# Fitting a minibinder to a bacterial translation initiation factor

How does a small helical protein grip a surface that offers so little to bury? This site on a bacterial translation initiation factor mixes flexible, positively charged side chains with a glycine-rich stretch of backbone. A binder has to negotiate both charge and shape.

The target: MAKSKRTGGLVYSTGRVEPTLEEETAPVPSGNMEAVLRIEKKGRRGKTVTVVEIHGVNPEHAKNLGKKLKNACGVGGTTKGTVVELQGDQRVRARELLVKEGLVIKGG

The starting binder, 86 residues long: SYREDLEELIKLLREFGEKDPDFKGQARNLIAFVRAAGKGMSPEELREIFEDFFDFGKDEDNEGFLELRKKILEVLDRYEERKRNQ

In silico complex, binder last:
């Protein structure tokens, strides 16, 4: 069993340094959560898609974020692994939701 | 009538959004497009909106979503036929 050295971040710099003790077991994986947003054209008609690449989360968390994104933007979409695709140009609303969920946004 | 078809589309979307909270925002937006069709949007544009929506979900394993797609496409077929014959 890993003793708080796996605090959800990708970097283990917090091993045993100054333990902010209770927080080593804290469930918050927010320090390394990032999203990259971009626009793509997909489908037979070249329709606009917002692609949200999510880093620092597992696929289950990405699926939950994808459900929130689709609902908040009111559009169709899918989550494959840690990548969410949204119908249309949803960069503004997607950014707002992702920031609210604790992600750092890159790209655009 | 083709207006009754548009009302049926709205009913299907509303009922699905009530059963699946993750769909509520999507249902609301699709209903707005159906209402726009009643105000003059072409049947081809309405079908394109629904086809694009369902194409993004074609890899979904949600049986309710797949059933919704089937029902919506059936109603769209009737709507388009009736609109052509107005």

All structures here, and all gains and losses, are computed estimates rather than measurements. Each design mutates the template, the best binder so far, and replaces it only if it fares better.

## Glu51Asn and Phe53Leu

In the binder's third helix, Glu51 forms a salt bridge with target Arg45, and Phe53 rests on target Val75 and Gly76. For this pair, predicted binding is much lower. No reliable pose emerges; the missing charge, the missing ring or both could be responsible.

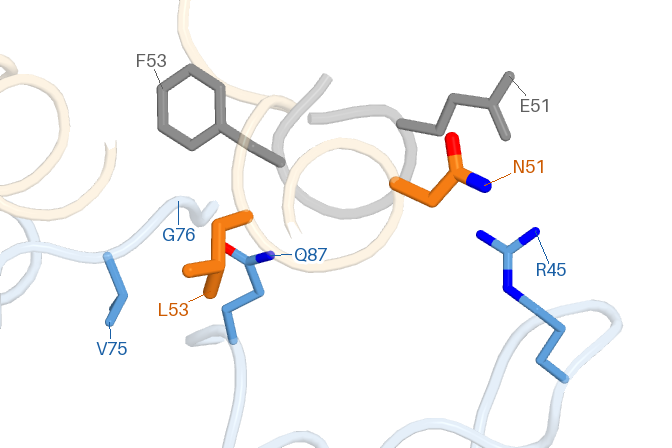
Glu51Asn and Phe53Leu overlaid on the template's pose near Arg45, Val75 and Gly76, with old side chains gray, new ones orange and target residues blue. These views use one predicted model apiece and draw its polar contacts as dashes; some don't hold up in repeat predictions, and the text doesn't count them.

## Asp22Val and Gln26Asp

In the second helix, Asp22 leans on target Lys67, while Gln26 lies against target Lys70, Gly74 and Val75. The mutations appear to compromise predicted binding severely. The placement becomes uncertain, perhaps because valine removes a charge beside lysine or aspartate lacks glutamine's reach.

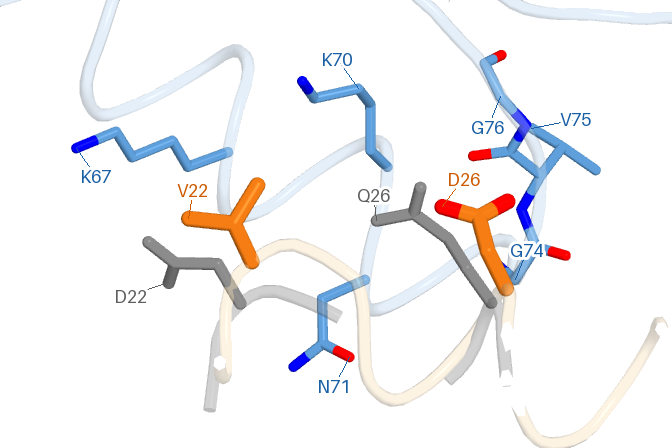
Asp22Val and Gln26Asp overlaid on the template's pose near Lys67, Lys70 and Val75.

## Phe23Trp and Glu48Arg

Phe23 grazes target Asn71, and Glu48 pairs with target Arg45 and Lys47. This variant is one to drop, predicted to bind far worse. It has no dependable pose. Arginine facing positive charges is a natural suspect, though the bulkier tryptophan may contribute.

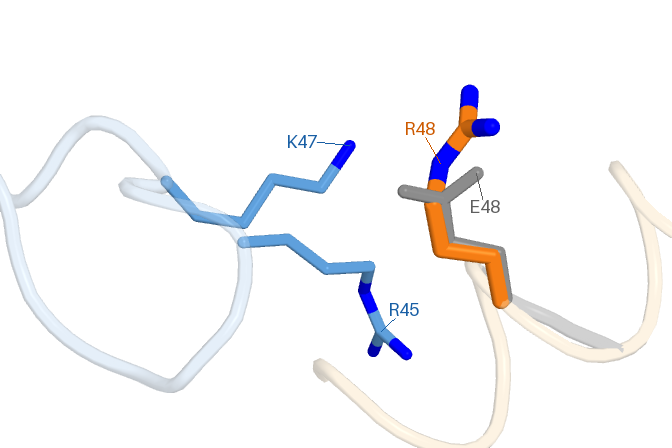
Glu48Arg overlaid on the template's pose beside Arg45 and Lys47.

## Pro21Leu and Gly25Thr

Pro21 only brushes target Asn71, whereas Gly25 hydrogen-bonds to it through its backbone. The computed outcome, against the template, is a large loss. The binder's position is unresolved; branched threonine may crowd the close approach that glycine allows.

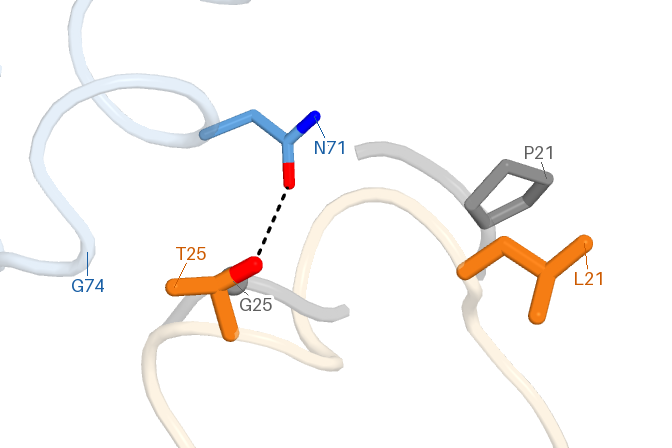
Pro21Leu and Gly25Thr near Asn71 and Gly74.

## Gln26Trp

Gln26, which meets target Lys70, Gly74 and Val75, now changes alone. Predicted binding after the mutation is reduced. No trustworthy pose results, suggesting that a broad, rigid ring fits poorly where slender glutamine sat.

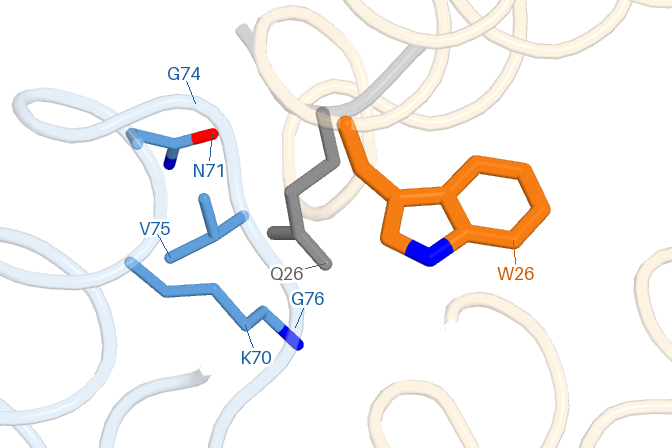
Gln26Trp beside Lys70, Gly74 and Val75.

## Gln26Leu and Asp59Leu

The same glutamine changes along with Asp59, a loop residue paired with target Lys80. As for this pair, the binder is expected to end up binding worse. Docking is again uncertain, and giving up polar groups among lysines is a plausible cost.

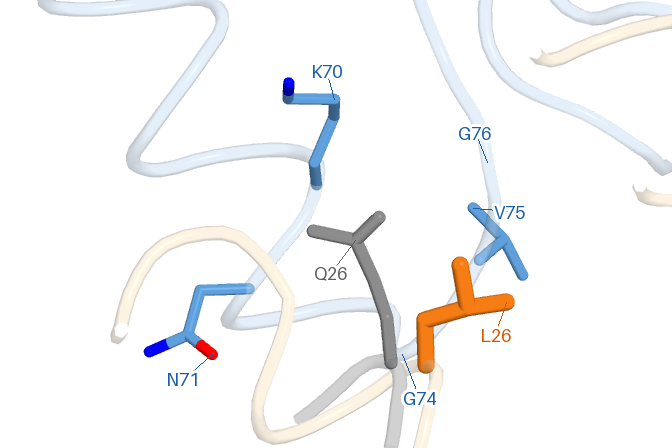
Gln26Leu beside Lys70, Gly74 and Val75.

## Gly17Ala

Gly17 sits in the first helix, without lasting target contact. For Gly17Ala, predicted binding is much higher, and this becomes the template. Alanine makes no steady contact either, and binder Phe56 loses touch with target Gly77, so contacts don't explain the gain. Alanine favors helices more than glycine does and may steady the fold.

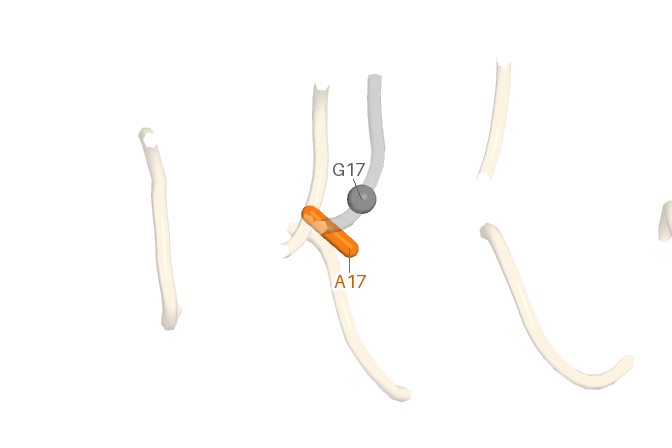
Gly17Ala, with no target residue close enough to draw.

## Phe56Ala

Phe56, in the third helix, covers target Val49, Gly76 and Gln87. Trimming it appears to compromise modelled binding badly. The binder has no convincing placement, suggesting that this template relies on the ring's packing.

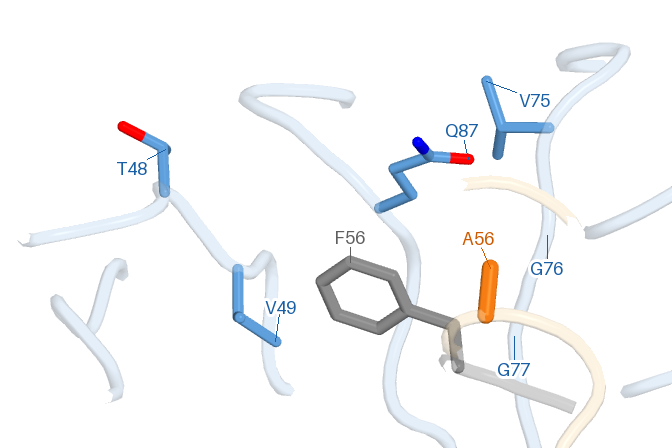
Phe56Ala overlaid on the template's pose near Val49, Gly76 and Gln87.

## Phe56Leu and Asp61Ser

The same ring changes together with Asp61, a loop residue with no steady target partner. This variant is set aside, predicted to bind worse. Leu56 keeps target Gln87 but trades Val49 and Gly76 for Gly77, Glu85 and Leu86, while Ser61 stays unengaged. The shifted packing may be a poorer fit.

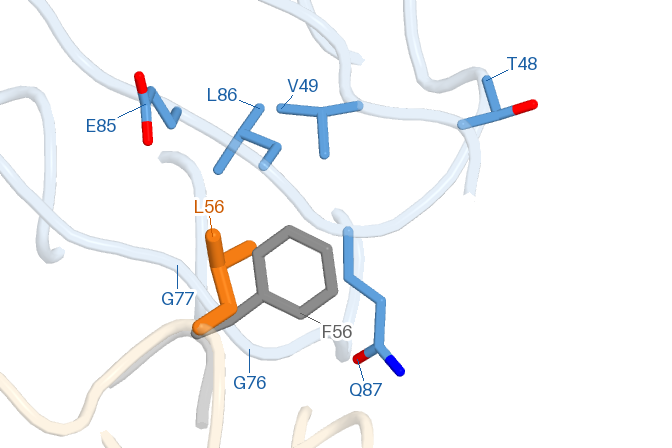
Phe56Leu near Gly77, Glu85, Leu86 and Gln87.

## Phe23Asn and Phe56Tyr

Phe23 skims target Asn71, and Phe56 lies over target Val49, Gly76 and Gln87. The predicted outcome is a heavy loss. Yet Tyr56 keeps that packing and hydrogen-bonds to the backbone of target Thr48, and binder Asp52 gains a salt bridge with target Arg45. Asn23 still only skims Asn71, so the cost may lie in removing a hydrophobic residue from the binder's fold.

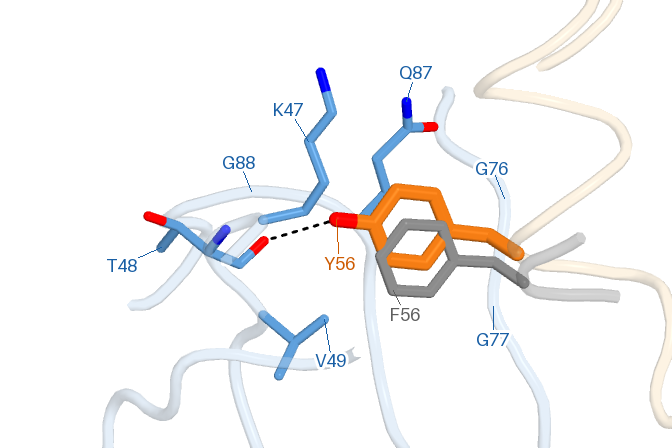
Phe56Tyr near Thr48, Val49, Gly76 and Gln87.

## Gly25Ser and Phe53Ser

Gly25 bonds to target Asn71, and Phe53 covers target Val75 and Gly76. Modelled binding after these mutations is sharply reduced. No firm pose remains; one serine may intrude where room is tight, while the other strips away a packing surface.

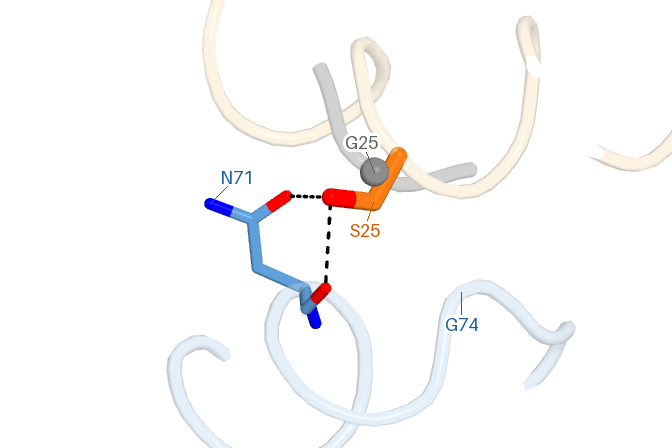
Gly25Ser near Asn71 and Gly74.

## Asn29Ile and Glu60Leu

Asn29, in the second helix, hydrogen-bonds to the backbone of target Gly74, and loop residue Glu60 bridges target Lys63 and Lys70. Here the binder is predicted to end up binding far worse. Its placement is unclear, probably because hydrocarbon side chains can supply neither interaction.

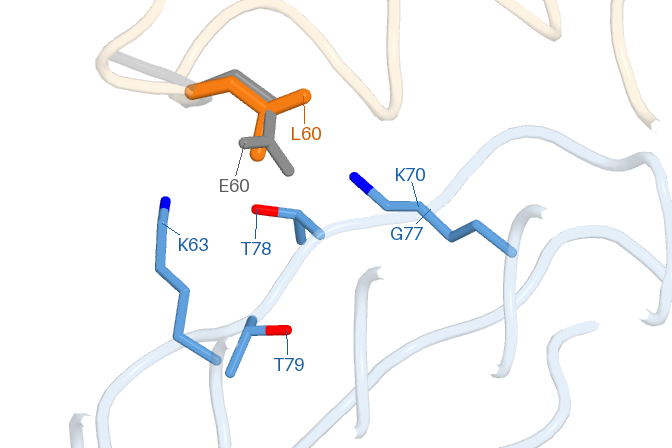
Glu60Leu overlaid on the template's pose near Lys63 and Lys70.

## Phe56Ala and Lys58Glu

Phe56 again gives up its ring over target Val49, Gly76 and Gln87, this time alongside a charge reversal at Lys58, a loop residue without steady target contact. Predicted binding is higher, and both mutations join the template.

Ala56 touches Gly76 and Gln87, and the backbone of binder Asp52 gains a hydrogen bond to Gln87. Since Phe56Ala alone fared badly on the same template, Lys58Glu makes the difference. Glu58 has no steady partner, so it may work through longer-range attraction to this positive surface.

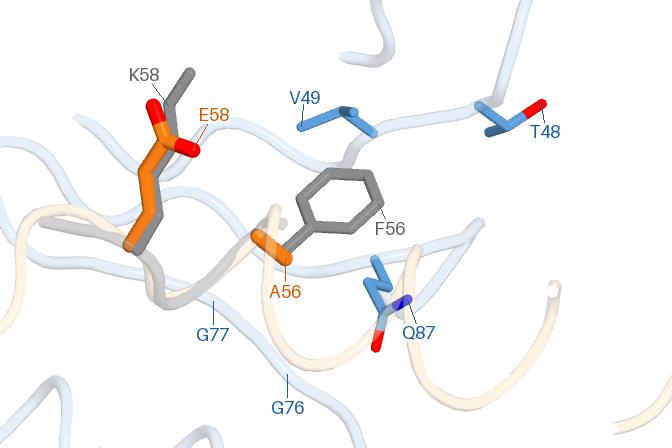
Phe56Ala and Lys58Glu, with Val49, Gly76 and Gln87 drawn.

## Asp52Asn and Glu60Gln

Asp52 pairs with target Lys47 and bonds through its backbone to Gln87; Glu60 pairs with target Lys70. Swapping both for amides appears to compromise predicted binding severely. No reliable pose survives. The shapes hardly change, which points to the lost charges.

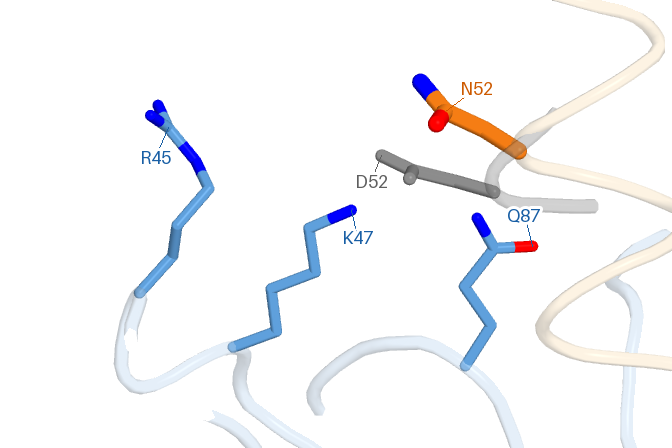
Asp52Asn near Arg45, Lys47 and Gln87.

## Glu60His

Glu60, the partner of target Lys70, now changes alone. This variant is discarded, with far worse predicted binding. His60 finds no lasting contact, and binder Glu48 stops packing against target Arg45. A new backbone hydrogen bond between binder Ala56 and target Thr78 apparently cannot replace the salt bridge.

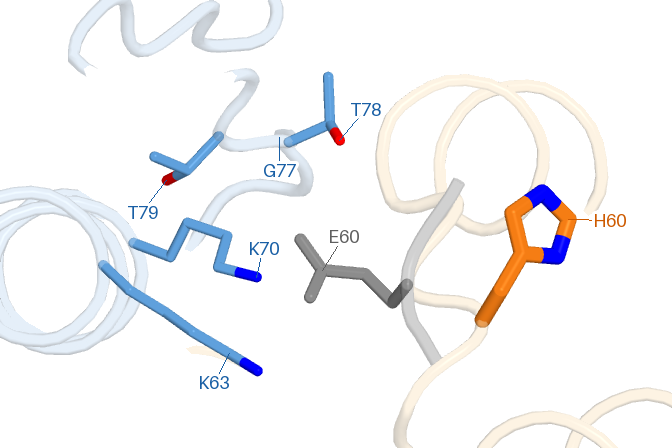
Glu60His near Lys63, Lys70 and Thr78.

## Gly25Phe

Gly25 holds its backbone against target Asn71. The computed outcome of adding a ring here is a large loss. The pose is unresolved, as with threonine and serine, supporting the idea that this spot has little room for a side chain.

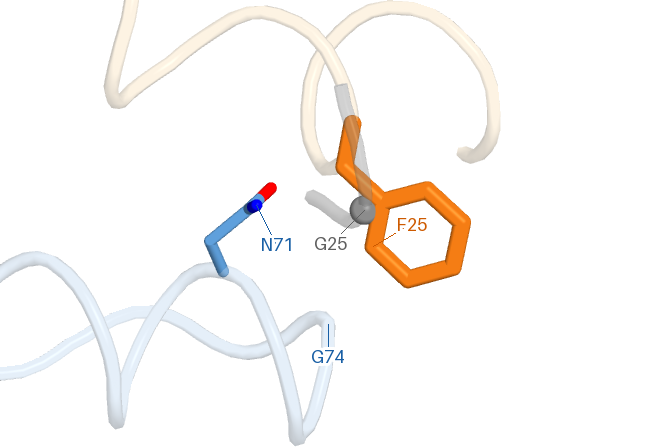
Gly25Phe near Asn71 and Gly74.

## Lys39Arg and Gly57Asn

Lys39, in the second helix, has no steady target contact, while Gly57, ending the third, just brushes target Gly77. Predicted binding after these mutations is improved, and both enter the template.

Asn57 packs against target Gly76 and hydrogen-bonds to Lys70 and the Gly77 backbone. Binder Asp59 gains a salt bridge with target Lys63, packing against Thr78 and a bond to the Thr79 backbone. In exchange, binder Glu48 lets go of Arg45, and Phe53 of Val75. Arg39 remains unengaged, so asparagine's amide, able to donate and accept hydrogen bonds, is the likelier contributor, though it is never tested alone.

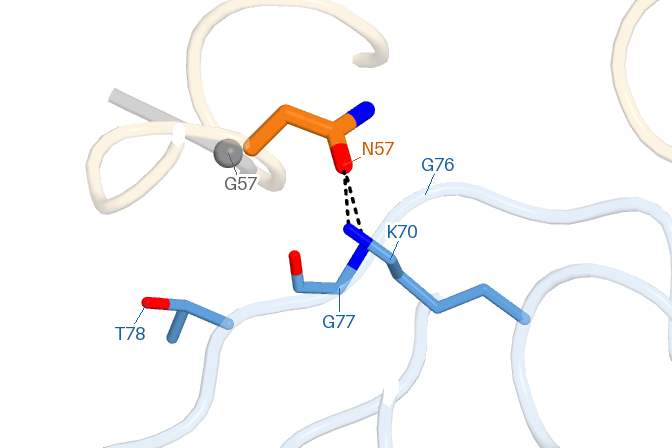
Gly57Asn beside Lys70, Gly76 and Gly77.

## Ala56Ile and Asn57His

Ala56 touches target Gly76 and Gln87 and shares a backbone hydrogen bond with Thr78; Asn57 links target Lys70 and Gly77. As for this pair, the binder is expected to bind far worse. Ile56 spreads onto Val49, Gly77, Glu85 and Leu86 but loses the Thr78 bond. His57 keeps Gly76 and Gly77 but loses Lys70, and binder Asp59 releases Thr78 and Thr79. Extra packing seems a poor trade for those hydrogen bonds.

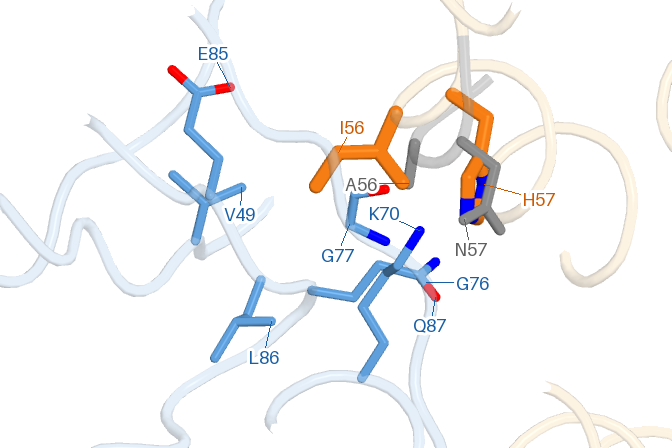
Ala56Ile and Asn57His near Lys70, Gly76, Gly77 and Gln87.

## What this target wants

The best design carries Gly17Ala, Lys39Arg, Phe56Ala, Gly57Asn and Lys58Glu. It is predicted to bind far better than the start, with a confidently modelled interface.

Its sequence: SYREDLEELIKLLREFAEKDPDFKGQARNLIAFVRAAGRGMSPEELREIFEDFFDANEDEDNEGFLELRKKILEVLDRYEERKRNQ

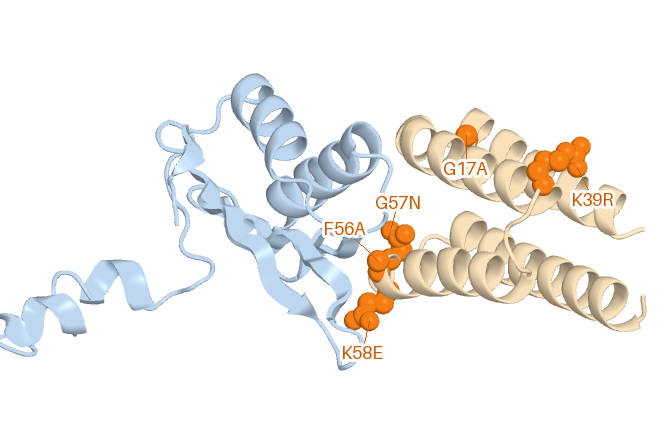
The final complex, with the target pale blue, the binder pale orange and mutated side chains as orange spheres.

The predictions favor acids facing the target's positive residues: binder Glu48 and Asp52 at Lys47, Asp52 also at Arg45, Asp59 at Lys63, and Glu60 at Lys70. Only Glu60 is tested alone.

Along the target's stretch from Asn71 to Gly77, they favor a close fit, with binder Gly25 left bare, slender Gln26, aromatic Phe53, and the amides of Asn29 and Asn57 bonding to exposed backbone. Alanine serves at binder position 56 when Glu58 accompanies it, and Ala17 helps from outside the interface, perhaps by firming its helix.

The modelled results argue against neutralizing or reversing the interface acids, adding bulk at binder positions 25 and 26, and trading hydrogen bonds for broader hydrophobic contact.